The target was a bacterial L-rhamnose mutarotase.

Target sequence: MQRYGMTLMLKDDDEIVERYKEYHRKAWPEVVSRLRENGIMEMRIYLLGRRMFMYMEAVDGFSPERDFPKLAQDSRYREWDELMRTHQERAPEAKPEDWWAPMEEVFDLSSQ

Starting nanobody (numbered sequentially, as is the target): EVQLVESGGGLVQAGGSLRLSCVASGIDVGQSIMAWYRQPPGNERDWVATIDDIGPLYADSVKGRFTVSRDNAKNTLYLQMNSLEPEDTATYYCWDIRNFIWGQGTLVTVSS

Modelled complex:
Amino acid sequence: MQRYGMTLMLKDDDEIVERYKEYHRKAWPEVVSRLRENGIMEMRIYLLGRRMFMYMEAVDGFSPERDFPKLAQDSRYREWDELMRTHQERAPEAKPEDWWAPMEEVFDLSSQ
Amino acid sequence: EVQLVESGGGLVQAGGSLRLSCVASGIDVGQSIMAWYRQPPGNERDWVATIDDIGPLYADSVKGRFTVSRDNAKNTLYLQMNSLEPEDTATYYCWDIRNFIWGQGTLVTVSS
């Protein structure tokens, strides 16, 4: 099982933050299906103020560089992704080529 | 084939108003998630407003001054721009997030 943590910001606007949460209460079924088909087993997005943390679990052999681009081949997923981007800002920590900034895992209880 | 044609731009004095139109073909504006973007001279495109099933959302810089709306009978997206300021000077684009198609845009110039 592969585990990932990523961070991103929402725009500094309370209405945008609330709208973002509304979309995720009932995410589009097609988007949810494409995430699962791409080998993503769990995804949780947490929000503090306008800072987001995404935790994700994927099948063994999952590769972000190979497998995330496959999602972009689906037009309904692209539509969702573009809509989410209108609510988001690039993380200050992200490299110029990234939108979500990857995070380092610093502790795993199960490996203790 | 999807086409989006923006019009209604022009030269206006600060404090003035304009209404932009985006006539669509190949999609149903009333069932699409539509947006307005603008590109100031020498700068990147900036999000202005989005309209979807929940309602409109606005960038902070235009909130209270701009209003996005749709006329389903004419398959047209509108942007009513009031209390215009020189920093609103840009080429304005309408956007259907599903199709990734930009029109040629319509230039708005706000003079001081």
């Amino acid at each position: 099982m592969q585990r990932y943590g990523m961070t991103l910001m929402l725009k500094d606007d309370d209405e945008i933050v609330e709208r973002y949460k509304e979309y995720h209460r009932k995410a589009w079924p097609e988007v949810v299906s494409r995430l699962r088909e791409n080998g993503i087993m769990e995804m949780r997005i947490y929000l503090l103020g306008r800072r987001m943390f995404m935790y994700m679990e994927a099948v063994d052999g999952f590769s972000p560089e190979r497998d995330f681009p496959k999602l972009a081949q689906d037009s309904r997923y692209r539509e969702w992704d573009e809509l989410m981007r209108t609510h988001q800002e690039r993380a200050p920590e992200a490299k110029p080529e990234d939108w979500w900034a990857p995070m380092e895992e610093v502790f795993d209880l199960s490996s203790q | 084939e999807v086409q989006l044609v923006e019009s209604g731009g022009g030269l206006v004095q600060a404090g003035g108003s304009l209404r932009l139109s985006c006539v669509a073909s190949g999609i149903d504006v009333g069932q699409s998630i539509m947006a307005w973007y603008r590109q100031p001279p020498g700068n990147e495109r900036d999000w202005v407003a989005t309209i979807d099933d929940i309602g409109p959302l606005y960038a902070d810089s235009v909130k209270g001054r701009f209003t996005v709306s749709r006329d389903n009978a004419k398959n047209t997206l509108y942007l009513q721009m009031n209390s215009l300021e020189p920093e609103d000077t840009a080429t304005y684009y309408c956007w259907d997030i599903r199709n990734f198609i930009w029109g040629q845009g319509t230039l708005v110039t706000v003079s001081s």

All structures and binding outcomes here were predicted by computer, and none was measured.

## Variant 1: S32H

The first change replaced S32, in the binder's CDR1, with histidine. The starting design had no reliable pose, so no contacts could be assigned to the serine. The modelled interface improved, and this variant became the working design. H32 made no consistent contact with the target, so the contacts did not explain the gain. It may have acted indirectly, through the shape of the loop.

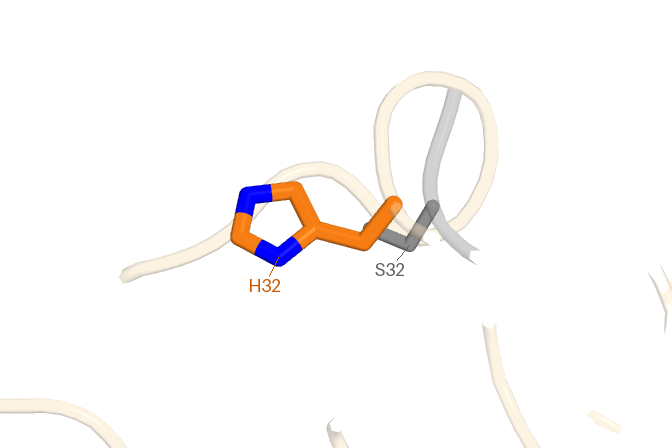
S32H is shown with the old side chain in gray and the new one in orange; target residues, blue in these close-ups, are too distant to appear. In every panel, a dashed line is a polar contact in that particular model; the text follows the consensus of the predictions, so the two can differ.

## Variant 2: I54L

In CDR2, I54 lay against the target's R19, E22 and Y23. Changing it to leucine was predicted to be harmless but of no benefit, and the working design kept isoleucine. L54 touched the same residues, suggesting that this helical surface accepted either branching pattern.

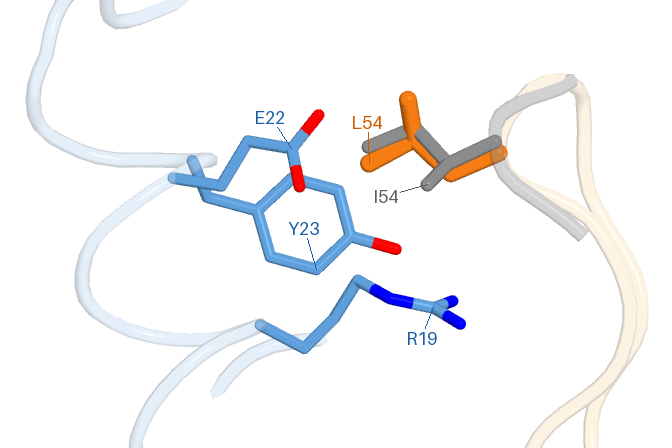
I54L is shown with target residues R19, E22 and Y23.

## Variant 3: I33L

The same swap was made in CDR1, where I33 rested on the target's W28, E79 and L83. It was expected to hurt binding and was discarded. With L33, the binder could no longer be placed reliably. Leucine is the same size as isoleucine but branches farther from the backbone, so shape probably mattered here.

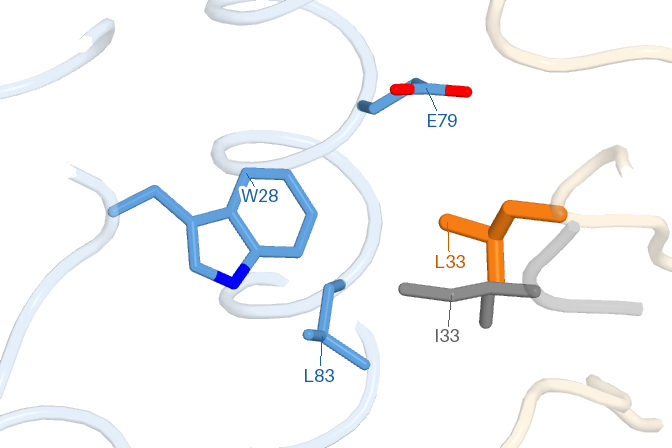
I33L is shown with target residues W28, E79 and L83.

## Variant 4: I97M

I97, in CDR3, sat against the target's E79 and E82 and was changed to methionine. The modelled interface improved, and M97 joined H32 in the working design. The methionine kept both glutamate contacts and also reached the target's L83. Its longer, flexible side chain probably extended the hydrophobic packing along this helix.

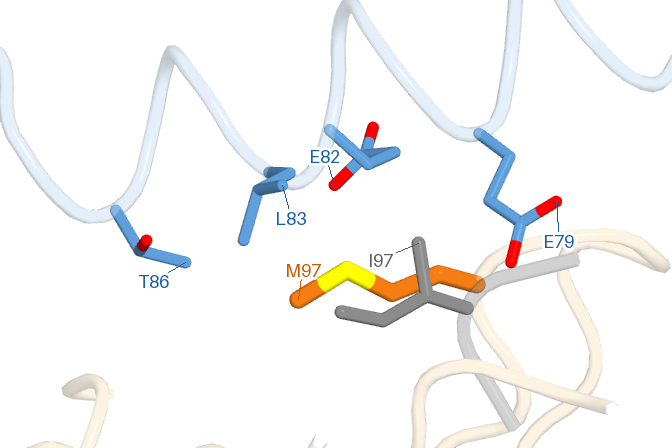
I97M is shown with target residues E79, E82, L83 and T86.

## Variant 5: L57M

Methionine was next tried in place of CDR2's L57, which touched the target's E15, I16, R19 and H87. The modelled interface was essentially unchanged, and leucine stayed. M57 lost H87 but held the other contacts, so a nonpolar side chain against E15, I16 and R19 appeared to be enough.

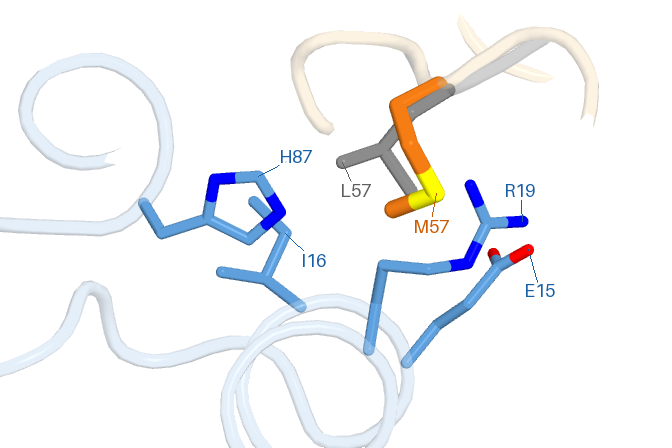
L57M is shown with target residues E15, I16, R19 and H87.

## Variant 6: I33L

I33L was tried again, now with M97 in the binder. The isoleucine still lay against the target's W28, E79 and L83. The change was again predicted to be harmful and was dropped. This time L33 touched the same residues, so no lost contact accounted for the result. Leucine may have fitted the space less comfortably, or favored a different local backbone shape.

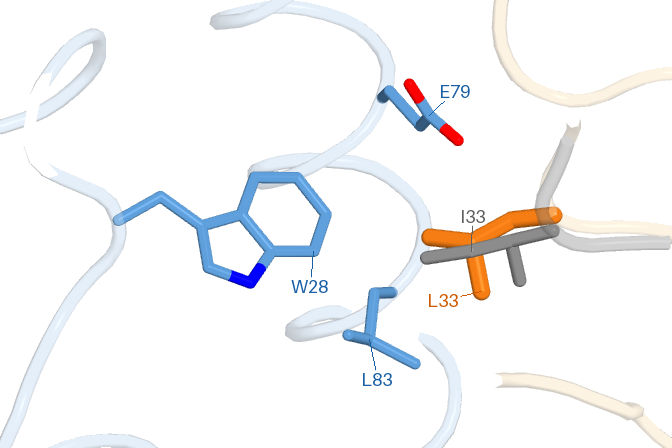
I33L, in the design carrying M97, is shown with target residues W28, E79 and L83.

## Variant 7: R98M

CDR3's R98 lay against the target's E79 and formed a salt bridge with it, while also sitting near the positive charge of the target's R76. With methionine in its place, the modelled interface deteriorated, so arginine was retained. M98 still touched E79 but had no charge to pair with it. The salt bridge seemed to be worth more than any relief from repulsion by R76.

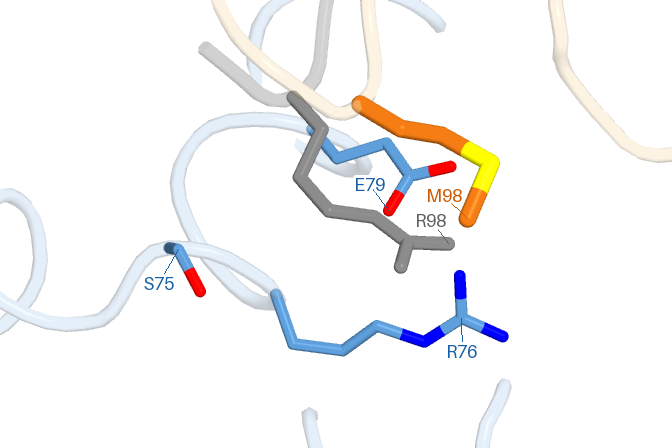
R98M is shown with target residues S75, R76 and E79.

## Variant 8: D52W

D52, in CDR2, formed a hydrogen bond with the target's Y23. Replacing it with tryptophan was expected to hurt binding severely, and the change was rejected. No dependable pose emerged for this variant. The large indole ring could not accept a hydrogen bond as the carboxylate had, and it probably crowded the site as well.

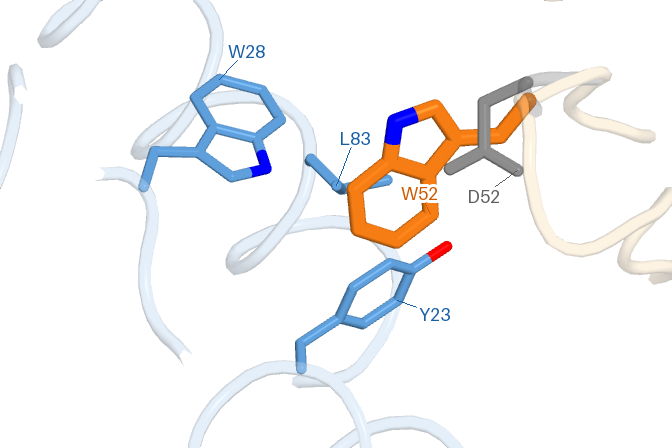
D52W, laid onto the working design's pose, is shown with target residues Y23, W28 and L83.

## Variant 9: I54E

This change put a negative charge in place of the binder's I54, which contacted the target's R19, E22 and Y23. It was predicted to make little difference and was not adopted. E54 stayed against R19 and Y23 but lost E22, and it formed no salt bridge with the arginine. The position apparently did not require a hydrophobic residue.

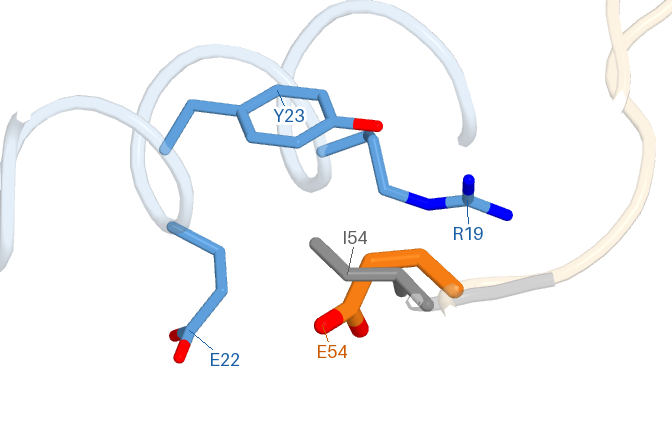
I54E is shown with target residues R19, E22 and Y23.

## Variant 10: D52Y

The binder's D52, the hydrogen-bond partner of the target's Y23, was changed to tyrosine. The modelled interface deteriorated sharply, and aspartate stayed. Y52 leaned on the target's Y23 and L83 and hydrogen-bonded to its H87, while the binder's G55 gained a backbone hydrogen bond to the target's R19. These additions did not rescue the variant. As with tryptophan, the likely costs were extra bulk and loss of the bond to Y23.

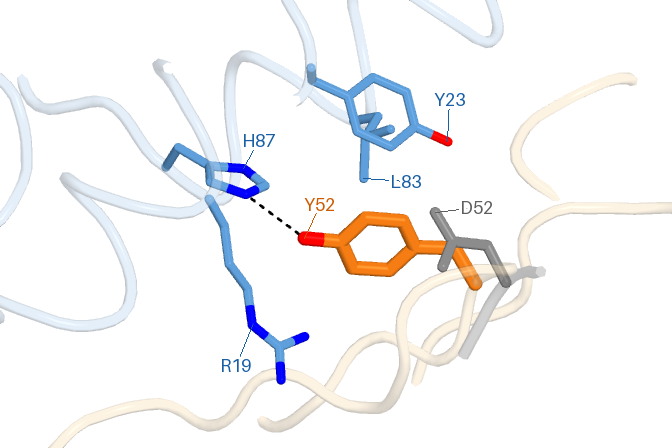
D52Y is shown with target residues R19, Y23, L83 and H87.

## Variant 11: N99T

N99, in CDR3, had no persistent contact with the target. A threonine there was predicted to be harmless, with no gain, so the working design stood. T99 did not engage the target either, which probably explained why one small polar residue served as well as the other.

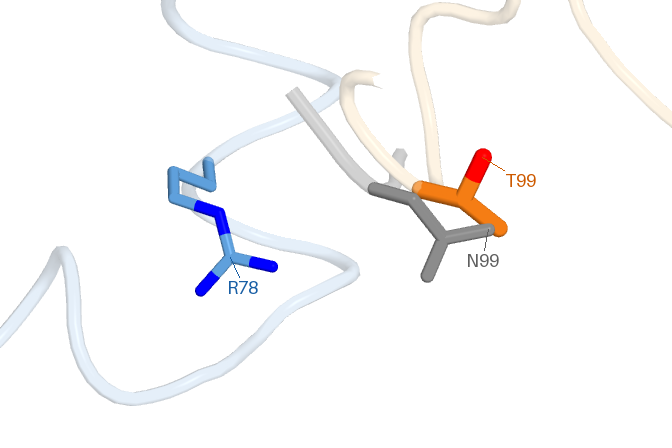
N99T is shown with target residue R78.

## Variant 12: G55E

CDR2's G55 only grazed the target's R19 and was changed to glutamate. The modelled interface held steady, and glycine was kept. E55 made a backbone hydrogen bond with R19 but brought its negative charge close to the target's E15. The two effects may have offset each other.

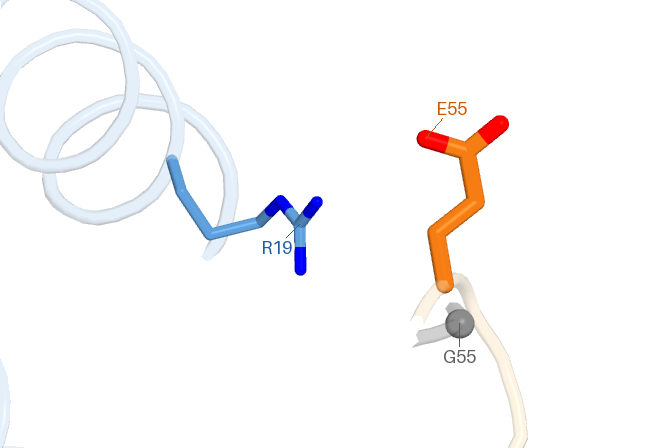
G55E is shown with target residue R19.

## Variant 13: I33V

The binder's I33, resting on the target's W28, E79 and L83, was shortened to valine. This change was expected to help binding, and it entered the working design alongside H32 and M97. V33 kept all of that packing and added a backbone hydrogen bond with E79. Valine, unlike leucine, shares isoleucine's branch next to the backbone. Keeping that shape with one carbon fewer may have let the loop settle closer to the target.

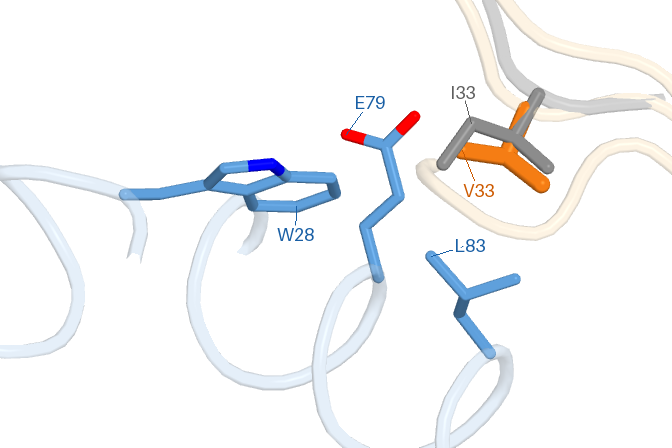
I33V is shown with target residues W28, E79 and L83.

## Variant 14: R98N

In the updated working design, R98 lay along the target's S75, R76 and E79. It had a backbone hydrogen bond with R78 and a salt bridge with E79, and was still near R76's like charge. Changing it to asparagine was predicted to be harmful, and arginine remained. N98 touched S75 and E79 and hydrogen-bonded to the latter, but lost R76 and R78. A short, neutral side chain seemed a poor substitute for a long, charged one.

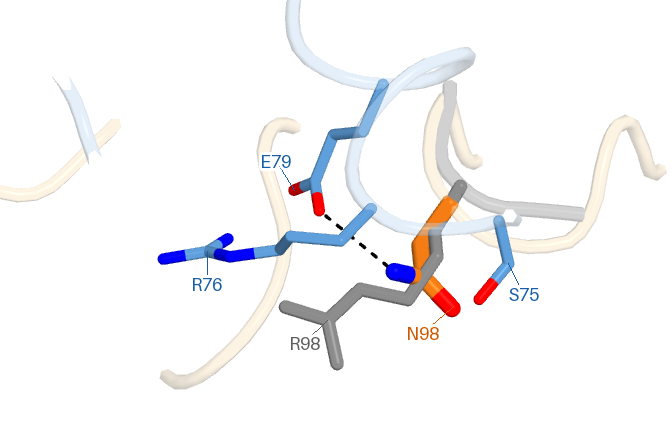
R98N is shown with target residues S75, R76 and E79.

## Variant 15: L57R

Arginine replaced the binder's L57, which sat against the target's E15, I16, R19 and H87. The modelled interface deteriorated, and the variant was set aside. R57 lay against the target's T86 and H87 and hydrogen-bonded to both, including the backbone of T86. However, it left E15, I16 and R19, and the binder's framework residue W47 lost its packing against the target's I16 and T86. The new polar bonds probably could not make up for the disrupted nonpolar patch.

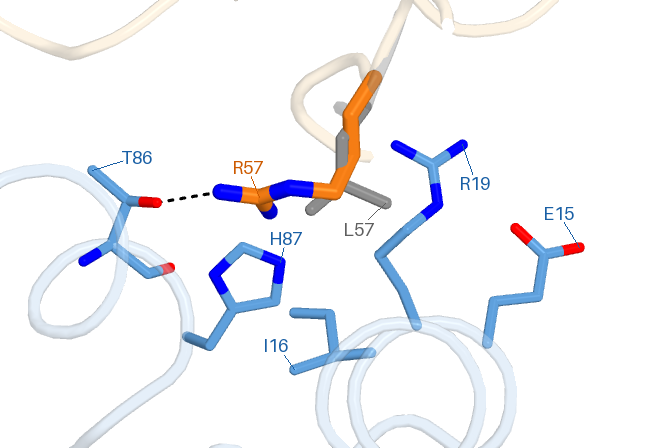
L57R is shown with target residues E15, I16, R19, T86 and H87.

## Variant 16: R98Q

Glutamine was tried in place of the binder's R98, with its salt bridge to the target's E79, backbone bond with R78 and packing along S75, R76 and E79. The change was expected to hurt binding badly and was rejected. Q98 kept S75, E79 and the bond with R78, but lost the salt bridge and the contact with R76. Methionine, asparagine and glutamine all removed the positive charge, which was the likeliest shared cause. The contacts did not make clear why glutamine fared worst.

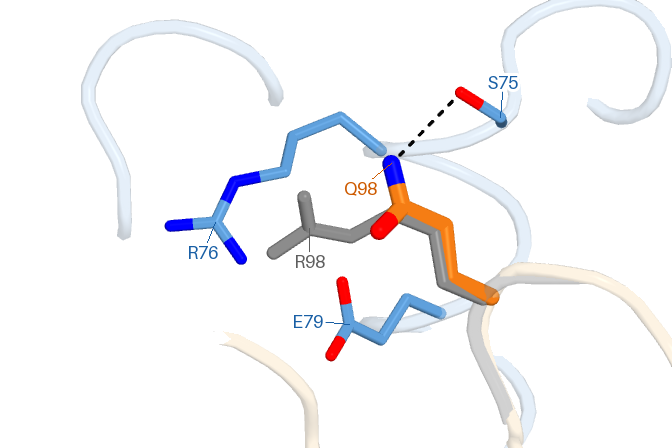
R98Q is shown with target residues S75, R76 and E79.

## Variant 17: I54L

I54L was repeated in the binder that now carried V33 and M97, where I54 still touched the target's R19, E22 and Y23. Once more the modelled interface stayed about the same, and isoleucine remained. L54 reproduced the contacts, reinforcing the impression of a tolerant position.

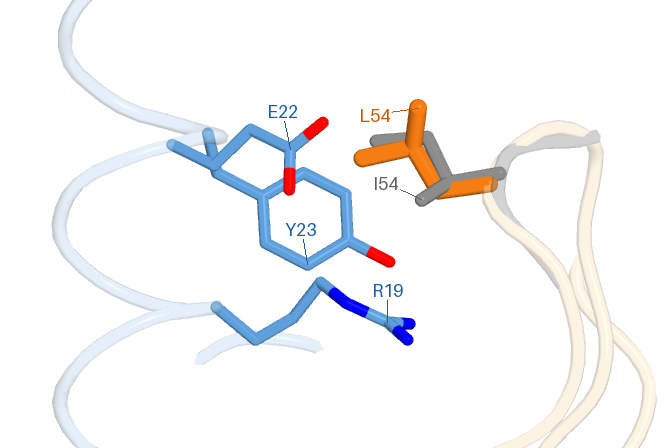
I54L, in the design carrying V33 and M97, is shown with target residues R19, E22 and Y23.

## Variant 18: F100Y

CDR3's F100 lay against the target's R78 and E82. Changing it to tyrosine was predicted to be neutral, so phenylalanine stayed. Y100 preserved the packing and added a hydrogen bond to E82. That bond may have done little more than replace the ones its partners would otherwise make with water.

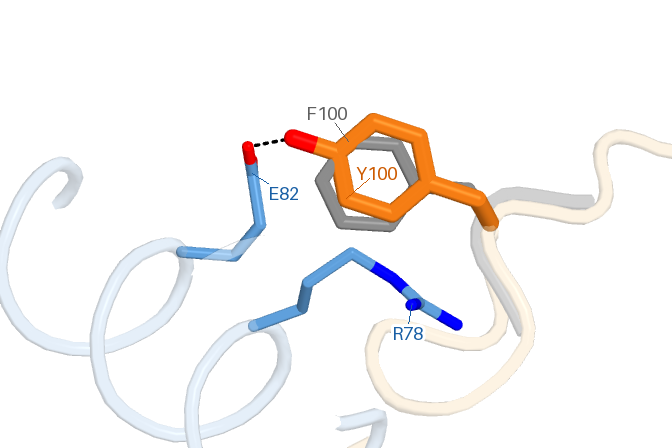
F100Y is shown with target residues R78 and E82.

## Variant 19: V33P

Proline replaced the binder's V33, which contacted the target's W28, E79 and L83 and made a backbone hydrogen bond with E79. The modelled interface deteriorated greatly, and valine was retained. P33 still touched E79 and L83 but lost W28 and the hydrogen bond. In CDR3, M97 lost the target's E79, and R98 lost its packing on the target's S75 and R76. Proline has no backbone NH to donate and restricts the chain, which probably removed the bond and shifted how both loops met the target.

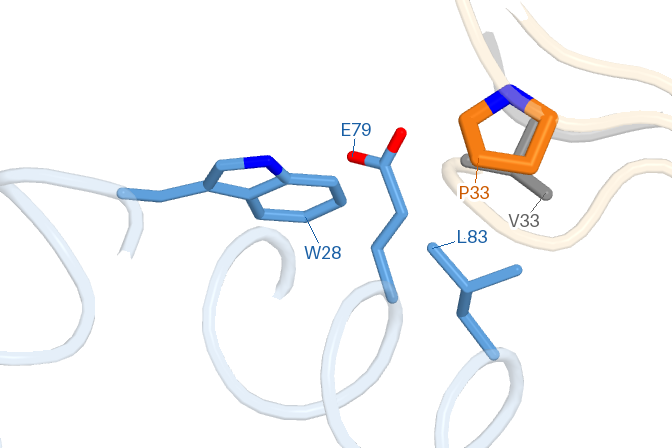
V33P is shown with target residues W28, E79 and L83.

## The resulting design

The best design carried S32H, I33V and I97M. Its modelled interface was far better than that of the starting design, although confidence in it was only moderate.

Final sequence: EVQLVESGGGLVQAGGSLRLSCVASGIDVGQHVMAWYRQPPGNERDWVATIDDIGPLYADSVKGRFTVSRDNAKNTLYLQMNSLEPEDTATYYCWDMRNFIWGQGTLVTVSS

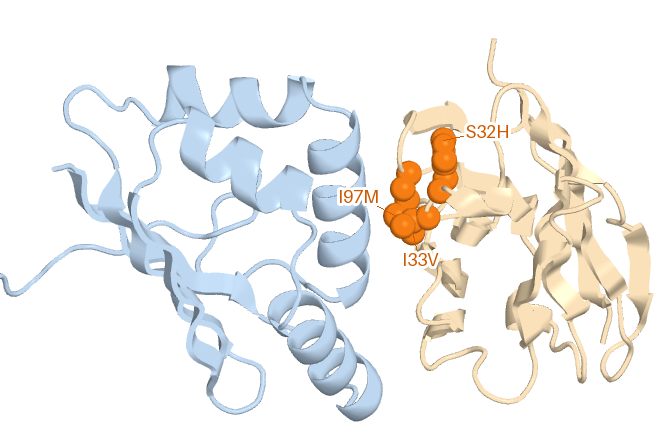
The whole final complex is shown with the target in pale blue, the binder in pale orange and the side chains that differ from the start as orange spheres.

## What the predictions favored

Around the target's W28, E79 and L83, the predictions favored a compact, β-branched residue at binder position 33, with a backbone free to hydrogen-bond to E79. Valine did best, while leucine and especially proline were unfavorable. In CDR3, they favored methionine at 97 to reach the target's L83 and arginine at 98 to pair with its E79. Either aromatic tried at 100 served against the target's R78 and E82. Histidine was preferred to serine at 32, despite having no lasting contact.

In CDR2, the predictions favored a small hydrogen-bond acceptor, aspartate, at 52 for the target's Y23. At 57 they favored leucine or methionine against the target's E15, I16 and R19. The binder's W47 also lay against the target's I16 and T86, its P56 made a backbone hydrogen bond with R19, and its K63 formed salt bridges with D13 and E15. The binder's D60 sat near the like charge of the target's D13. None of these last four positions was varied, so their importance was untested.

Binder positions 54, 55 and 99 tolerated the changes tried without predicted gain. The predictions argued against large aromatics at 52, arginine at 57 and loss of the positive charge at 98, even when the replacement brought new hydrogen bonds.